# Changing a minibinder against ribosomal protein bS6, side chain by side chain

The surface this binder covers has two parts: a face made of β-strands, and a nearby helix, with loops bordering both. It belongs to the small ribosomal subunit protein bS6 from Bacteroidota, and the sequence used here may represent just one domain. All structures and changes in binding described below are predictions, not measurements.

Target sequence: MDIKPKKFKNEYETTFILNPDLPEDGRKKAVDKIVQLIKDNDGTVHNLEHWGMRRLAYPIAKRNSGYYVFIEFNAYSEFIKRLERDFRYDEDIIRYLTVKLDKHALAFNKKRREQGFGMRKELKQ

Starting binder sequence: SEEERIEQAKEYMRAFIDQFNEFAEEEGPLSDETVEYFKQALIAYVNFRYGVPPEEAEELIDQ

Modelled complex:
């Protein structure tokens, strides 16, 4: 019995930190590249937030600050391997975290946003 | 400082766990698989944000 996986898009969120030395237009280009990569692979960006320049809680690649970007999107699961590979090899991205969001995670995150908790609030000044 | 970083991680985890428990009560019984998913998501975020090793984060959750 052959089981053919049906292609499904899943919901994801990704947070990545850009090199603090990038000028504003360089940051925009870096973000646009990721957004376009998602779209070119049949994904959809639901939300894009620039959380801005932040002091890092610990040094990363000998840096004490970085520019945080947050994207909520859907995409095929096989695309995530491509996305994380592109993150890993991109000199402008110093750290990233991508999380798959199931039904419960989406509901929980929505509740936390409505109550003013979560990563967005923690990183705001 | 390292102590300040750890304290911030603990505060985040406490808030997350409290909110998750409230959510679980409202949602109804969640499967063990779903509870494990949220635990691993919390561990991953704390490692990402605060640099806390996964083993240490897991011990703090189990307290």
């Amino acid at each position: 019995m052959d089981i053919k996986p049906k292609k499904f898009k899943n919901e994801y969120e990704t947070t990545f930190i850009l090199n603090p030395d990038l000028p504003e237009d360089g940051r925009k280009k870096a973000v646009d590249k990721i957004v376009q990569l998602i779209k070119d692979n049949d994904g959809t960006v639901h939300n894009l937030e620039h959380w801005g320049m932040r002091r890092l809680a610990y040094p990363i690649a000998k840096r004490n600050s970085g520019y945080y970007v947050f994207i909520e999107f859907n995409a095929y699961s096989e695309f995530i391997k491509r996305l994380e590979r592109d993150f890993r090899y991109d000199e402008d991205i110093i750290r990233y975290l991508t999380v798959k969001l199931d039904k419960h995670a989406l509901a929980f995150n929505k509740k936390r946003r409505e109550q003013g908790f979560g990563m967005r609030k923690e990183l705001k000044q | 400082s390292e102590e300040e970083r750890i304290e911030q991680a603990k505060e985040y985890m406490r808030a997350f766990i409290d909110q998750f428990n409230e959510f679980a009560e409202e949602e109804g019984p969640l499967s063990d698989e779903t509870v494990e998913y949220f635990k691993q998501a919390l561990i991953a975020y704390v490692n990402f944000r605060y640099g806390v090793p996964p083993e240490e984060a897991e011990e703090l959750i189990d307290q």

The 63-residue minibinder engages the target with two helices. The first lies against the target's helix around His104, Phe108 and Lys111. The second touches that helix too, then runs across the strands near Thr15 and Leu97. Each variant is made from, and compared with, the best design up to that point, called the parent sequence. Changes are always in the binder.

## Tyr50→Met

Relative to the parent sequence, Tyr50→Met weakens the predicted association with the target. Tyr50, in the binder's second helix, only grazes the target's loop residues Ala57 and Tyr58. The methionine variant cannot be placed on the target with confidence, so there are no new contacts to interpret. A flat ring may suit this spot better than a flexible chain. Tyrosine stays.

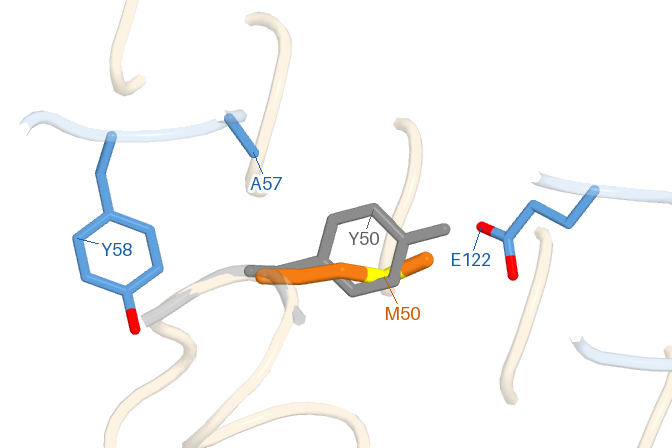
Tyr50→Met, overlaid on the parent's pose near target Ala57, Tyr58 and Glu122, with the old side chain in gray, the new one in orange and target residues in blue. Here and below, any dashes link polar atoms that lie close in one sampled model; the text counts only contacts that most of the models share.

## Ala44→Lys and Tyr50→Phe

Together, Ala44→Lys and Tyr50→Phe appear to improve predicted binding. In the second helix, Ala44 hardly reaches the target's Leu97, whereas lysine packs against it, plausibly through the hydrocarbon part of its side chain. Phe50 keeps the ring without the hydroxyl and settles against the target's Ala57. Elsewhere, binder Arg49 gains a salt bridge to target Glu122, and binder Gln19 loses its packing against target Arg112. Neither change can take sole credit, and both are carried forward.

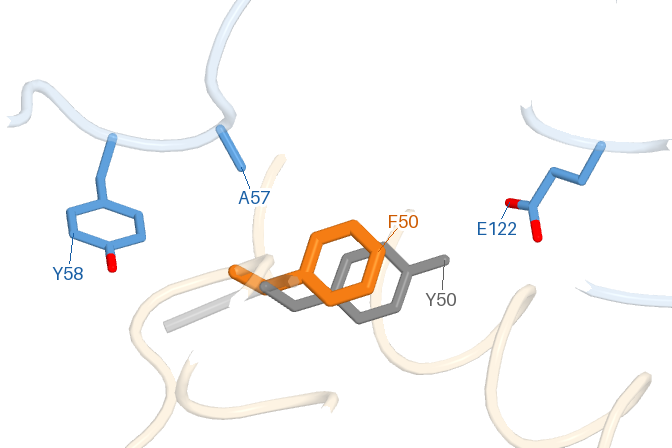
Tyr50→Phe with target Ala57, Tyr58 and Glu122.

## Ala41→Tyr

With Ala41→Tyr, modelled binding improves. Alanine at this second-helix position makes no lasting contact. Tyrosine reaches the target's strands, packing against Glu13 and Val99 and hydrogen bonding to Glu13. A nonpolar ring with a polar tip seems well matched to a patch where a valine lies near a carboxylate. Tyr41 joins the parent sequence.

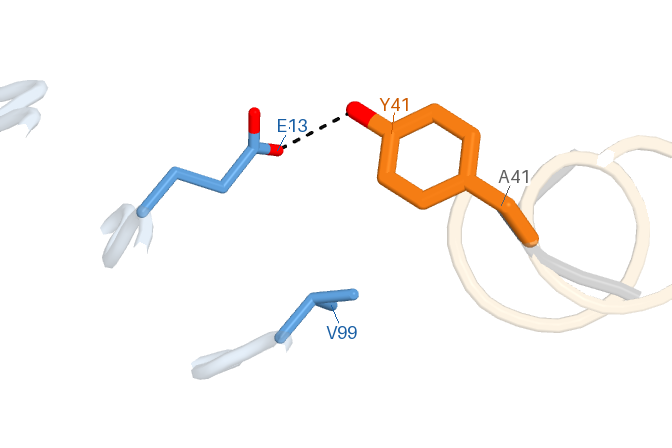
Ala41→Tyr with target Glu13 and Val99.

## Gln19→Phe

The Gln19→Phe variant is predicted to bind the target more tightly than the parent sequence. From the first helix, glutamine packs against the target's Phe108 and Phe117. Phenylalanine keeps both and adds Lys111, Arg112 and Gln115. Although those residues have polar ends, their hydrocarbon stems can line a site for a ring, which probably explains the gain. Binder Phe16 also picks up target Phe117, while binder Asn47 loses a hydrogen bond to target Arg95. Phe19 is kept.

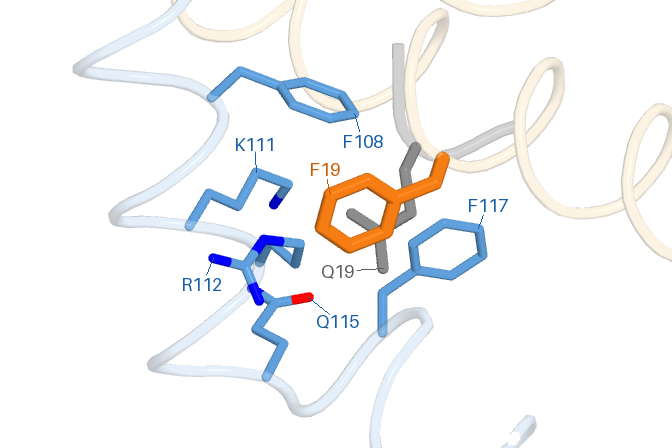
Gln19→Phe with target Phe108, Lys111, Arg112, Gln115 and Phe117.

## Ser1→Gly

Introduced into the parent sequence, Ser1→Gly produces essentially no change in predicted binding. Neither residue makes steady contact from the binder's N-terminus. A backbone hydrogen bond from binder Phe48 to target Tyr58 disappears at no evident cost. The parent keeps its serine.

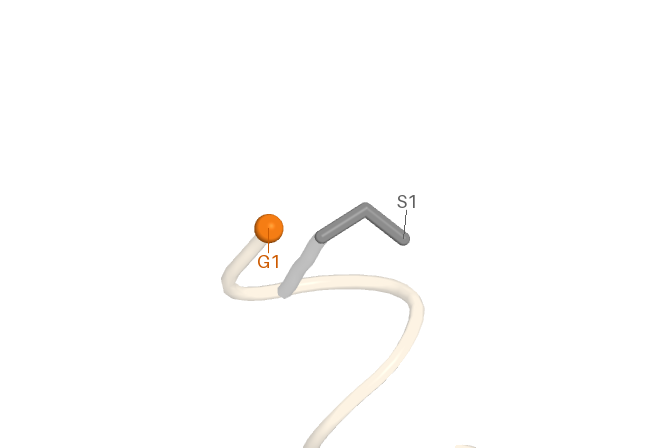
Ser1→Gly, with no target residue near enough to show.

## Phe19→Gly

Relative to the parent sequence, Phe19→Gly greatly weakens the computed association. Glycine only brushes the target's Phe108 and Phe117 and gives up Lys111, Arg112 and Gln115 altogether. The binder's Tyr12, Ala15 and Phe16 also lose target Phe117, although Asn47 regains its hydrogen bond to target Arg95. Emptying the ring's site is the likely cause, and glycine's flexibility may also loosen the helix. Phe19 remains.

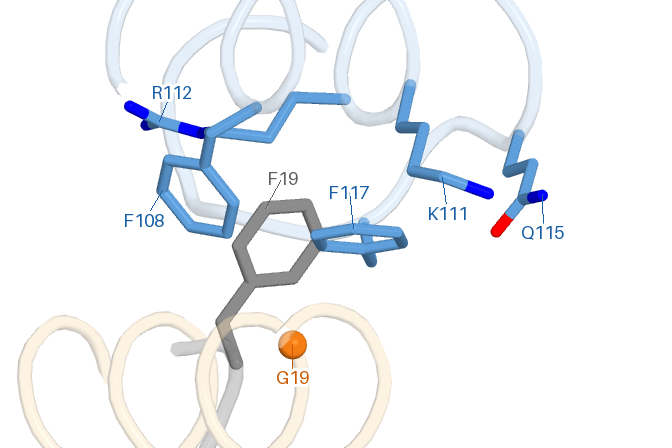
Phe19→Gly with target Phe108, Lys111, Arg112, Gln115 and Phe117.

## Gly51→His

Gly51→His appears to have little effect on predicted binding. In the loop after the second helix, glycine just skims the target's Tyr58, while histidine packs against it. Added contact at this edge evidently brings no net benefit, and the change is not adopted.

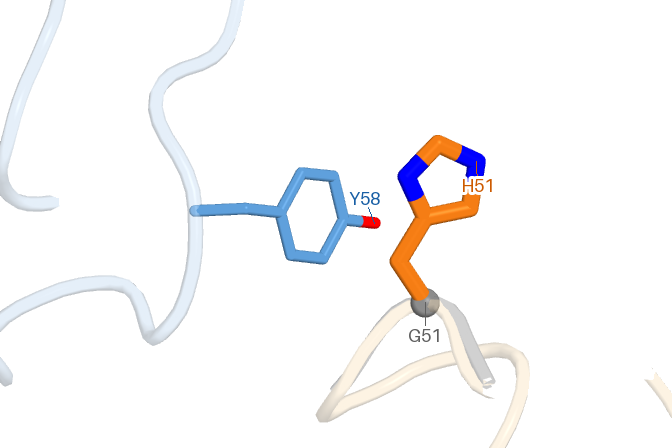
Gly51→His with target Tyr58.

## Met13→Ile

With Met13→Ile, binding is predicted to improve. Neither side chain, in the first helix, holds a contact with the target. The differences lie elsewhere: binder Tyr41 gains a hydrogen bond to target Arg112, and binder Arg49 packs against target Met119 and no longer sits near the like-charged target Arg54. Isoleucine might adjust how the binder's helices fit together, but its own contacts offer no explanation. Ile13 is carried forward.

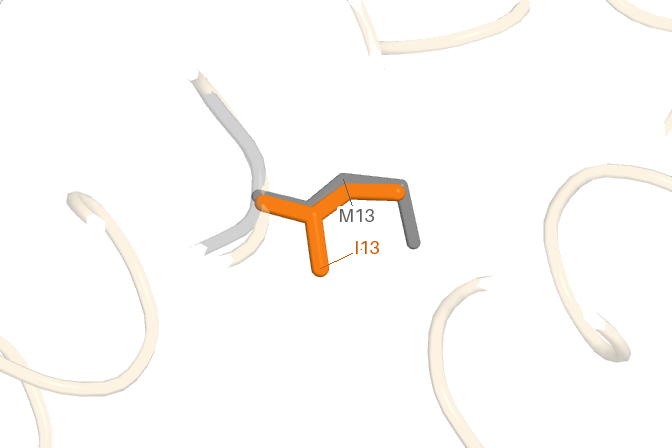
Met13→Ile, with no target residue within drawing range.

## Asn47→Asp

The Asn47→Asp variant is expected to bind about as tightly as the parent sequence. Asparagine, in the second helix, lies at the fringe of the target's Arg95. Aspartate offers the opposite charge to that arginine, yet makes only glancing contact with it and with target Tyr58. Binder Tyr41 loses its bond to target Arg112 and binder Arg49 leaves target Met119, so neither interaction looks essential. Asn47 stays.

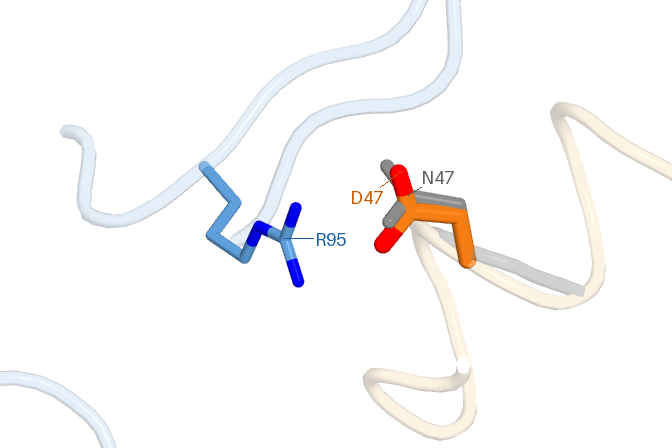
Asn47→Asp with target Arg95.

## Phe23→Glu

Introduced into the parent sequence, Phe23→Glu produces a large loss in predicted binding. Phe23 extends from the first helix onto the target's His104, Ala107, Phe108 and Lys111. With glutamate, no reliable binding arrangement emerges. The nearby lysine might look like a partner for an acid, but this patch probably needs a broad nonpolar face and would make a charge costly to bury. The parent retains Phe23.

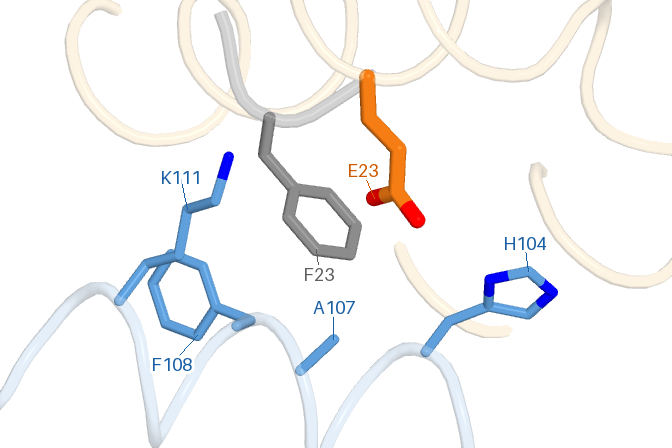
Phe23→Glu with target His104, Ala107, Phe108 and Lys111.

## Arg49→Met

Relative to the parent sequence, Arg49→Met leaves the predicted association much as it was. Both side chains reach from the second helix to the target's Met119, suggesting that the charge is dispensable. Binder Tyr45 gains hydrogen bonds to target Glu13 and Thr15, along with packing on Glu13. Meanwhile, binder Tyr12 loses target Phe117 and binder Phe48 loses target Tyr68. These shifts may cancel, and Arg49 stays.

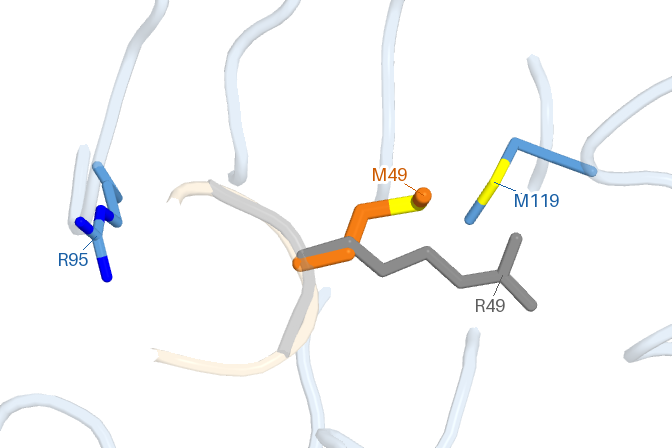
Arg49→Met with target Arg95 and Met119.

## Phe19→Asn

Phe19→Asn appears to impair modelled binding. Like the original glutamine, asparagine packs against the target's Phe108 and Phe117 but misses Lys111, Arg112 and Gln115. The binder's Tyr12, Ala15 and Phe16 again come away from target Phe117. The penalty is smaller than with glycine, consistent with a site that rewards being filled: an amide covers part of it, and the ring covers more. Phe19 is retained.

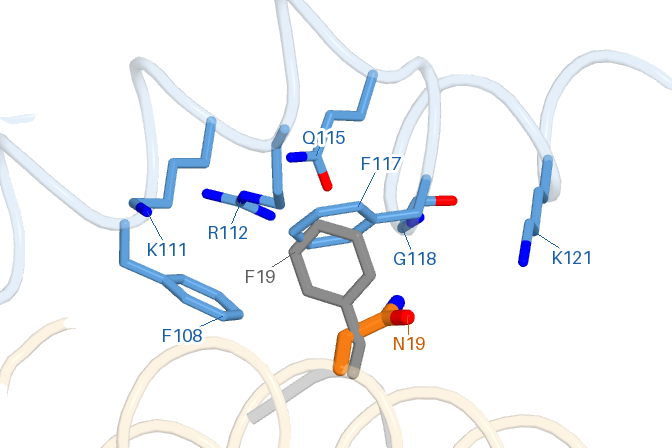
Phe19→Asn with target Phe108, Lys111, Arg112, Gln115 and Phe117 among the surrounding residues.

## Thr34→Val and Arg49→Phe

With Thr34→Val and Arg49→Phe, both in the second helix, computed binding holds steady. Valine, similar in shape to threonine, preserves the packing against target His104. Phe49 keeps target Met119 and adds Trp51, Tyr68 and Leu123. Binder Tyr45 hydrogen bonds to target Glu13 and Thr15, and binder Tyr12 meets target Glu122, but the binder's Tyr12, Ala15 and Phe16 all lose target Phe117. This looks like one set of contacts traded for another, and neither change is kept.

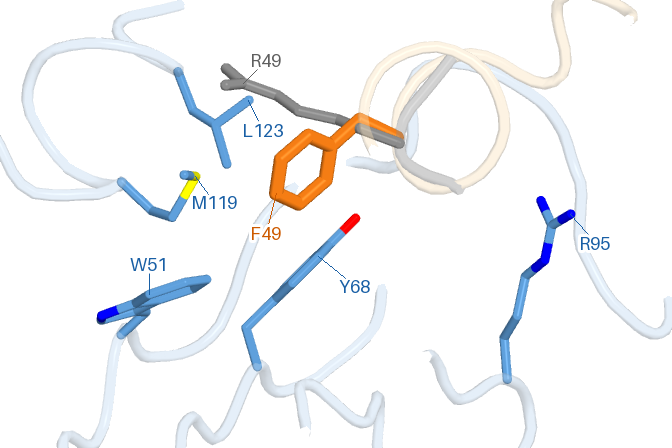
Arg49→Phe with target Trp51, Tyr68, Arg95, Met119 and Leu123.

## Phe48→Pro

The Phe48→Pro variant is predicted to bind far less tightly than the parent sequence. Phe48 rests on the target's strands, against Thr15, Ile17, Tyr68, Arg95, Tyr96 and Leu97, and makes a backbone hydrogen bond with Arg95. In the variant, the binder sits differently, with Pro48 against target Phe108 instead. Proline removes the large ring and lacks the backbone NH that helps maintain a helix, so lost packing and a distorted second helix could both contribute. Phe48 stays.

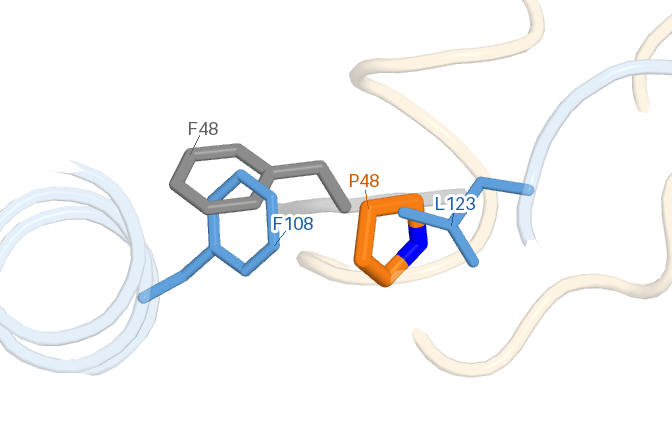
Phe48→Pro with target Phe108 and Leu123, the parent binder overlaid on the variant's pose.

## Glu27→Ile

Introduced into the parent sequence, Glu27→Ile produces no net change in expected binding. Near the end of the first helix, glutamate lightly touches the target's His104 and Ala107, while isoleucine packs against His104. Binder Glu26 also gains packing on target Lys111. Against that, binder Tyr41 loses its bond to target Arg112, and binder Arg49 leaves target Met119 and again lies near target Arg54. With no overall gain, Glu27 remains.

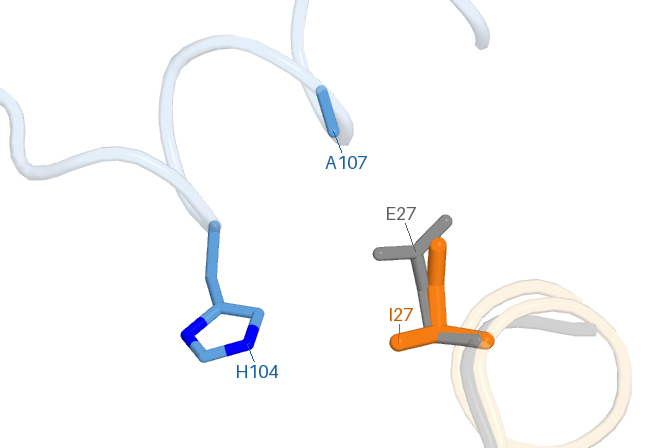
Glu27→Ile with target His104 and Ala107.

## Ala15→Leu

Relative to the parent sequence, Ala15→Leu does not appreciably alter the modelled association. Alanine already packs against the target's Phe117 from the first helix, and the larger leucine finds no additional partner. The hydrogen bond from binder Tyr41 to target Arg112 drops out. Extra bulk seems tolerated but unrewarded here, so Ala15 stays.

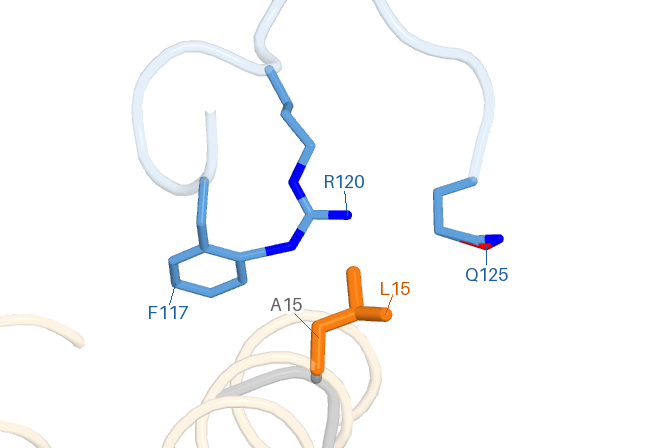
Ala15→Leu with target Phe117, Arg120 and Gln125.

## Phe16→Leu and Leu30→Ile

The pairing of Phe16→Leu and Leu30→Ile appears to impair predicted binding severely. In the first helix, Phe16 spans the target's Phe108 and Phe117, whereas leucine reaches only Phe117. In the loop between the helices, Leu30 packs against target His104, but isoleucine, which branches closer to the backbone, makes no stable contact. Binder Thr34 gains a hydrogen bond to that histidine, and binder Tyr12 loses target Phe117. Both changes stay hydrophobic, so shape probably matters, though either could be responsible. Neither is adopted.

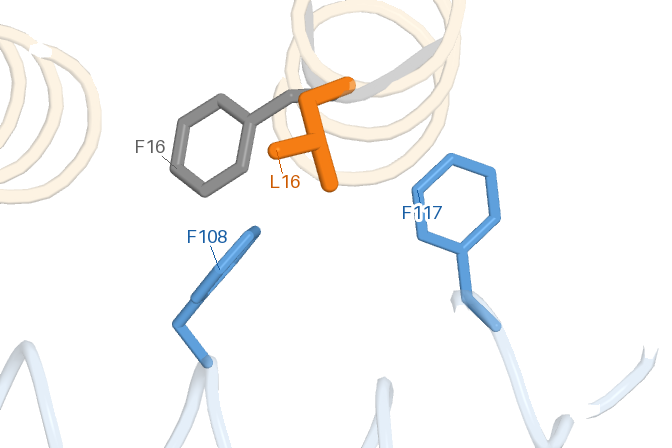
Phe16→Leu with target Phe108 and Phe117.

## Glu26→Gln and Phe38→Lys

With Glu26→Gln and Phe38→Lys, predicted binding weakens sharply. In the first helix, glutamine turns the salt bridge with target Lys111 into a hydrogen bond. In the second, Phe38 covers the target's His104, Ala105 and Phe108, while lysine keeps only Phe108 and brings a charge to a largely nonpolar patch. Binder Tyr41 also loses its bond to target Arg112, and binder Tyr45 loses target Leu97. The two changes' effects cannot be separated, and both are set aside.

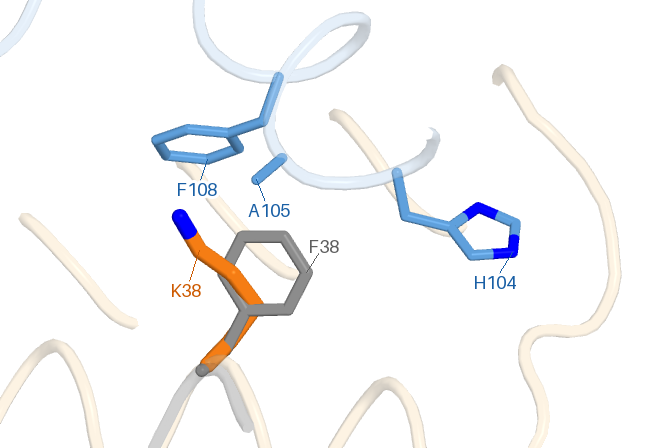
Phe38→Lys with target His104, Ala105 and Phe108.

## Tyr12→Phe and Phe38→Val

The variant carrying Tyr12→Phe and Phe38→Val is expected to bind much less tightly than the parent sequence. Tyr12, in the first helix, ordinarily rests on target Phe117, and Phe38 on target His104, Ala105 and Phe108. The variant has no dependable placement on the target. Losing a hydroxyl is a smaller alteration than shrinking a ring to valine, and both variants lacking Phe38 fare badly. That casts suspicion on position 38, although it is never changed alone. The parent sequence stands.

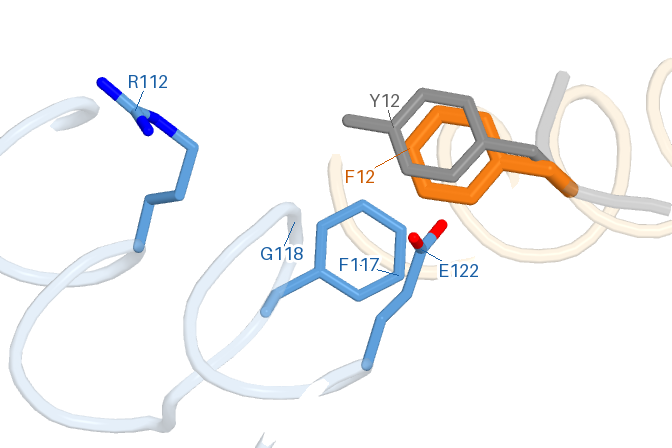
Tyr12→Phe with target Arg112, Phe117, Gly118 and Glu122.

## The resulting design

The best design overall carries Met13→Ile, Gln19→Phe, Ala41→Tyr, Ala44→Lys and Tyr50→Phe. It is predicted to bind far better than the starting binder, and its interface is modelled with confidence.

Final binder sequence: SEEERIEQAKEYIRAFIDFFNEFAEEEGPLSDETVEYFKQYLIKYVNFRFGVPPEEAEELIDQ

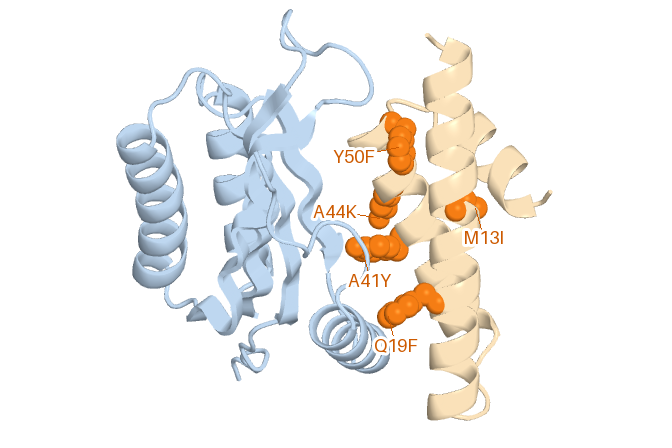
The whole final complex, with the target in pale blue, the binder in pale orange and side chains that differ from the start as orange spheres.

## What this target wants from a binder

The predictions favor large aromatic side chains against the target's helix, around Phe108. The clearest cases are binder Phe19, which reaches from Phe108 across to Phe117, and Phe23, which covers the stretch from His104 to Lys111. Binder Phe16, Phe20 and Phe38 also meet target Phe108. Phe16, Phe38, Leu30 and the salt-bridging Glu26 look worth preserving, though the evidence comes only from paired changes, and Phe20 is untested.

On the target's strands, the predictions favor keeping binder Phe48 in an intact helix and placing a tyrosine at 41, where it can both pack and hydrogen bond to target Glu13. Lys44 against target Leu97 and Phe50 against target Ala57 are favored as a pair. Isoleucine is preferred to methionine at binder position 13, without touching the target.

The changes tried at binder positions 1, 15, 27, 34, 47, 49 and 51 make little predicted difference, even when they add contacts. What the models argue against is a small or polar residue at 19, an acid at 23, proline at 48, methionine at 50 and, less certainly, giving up the rings at 16 and 38.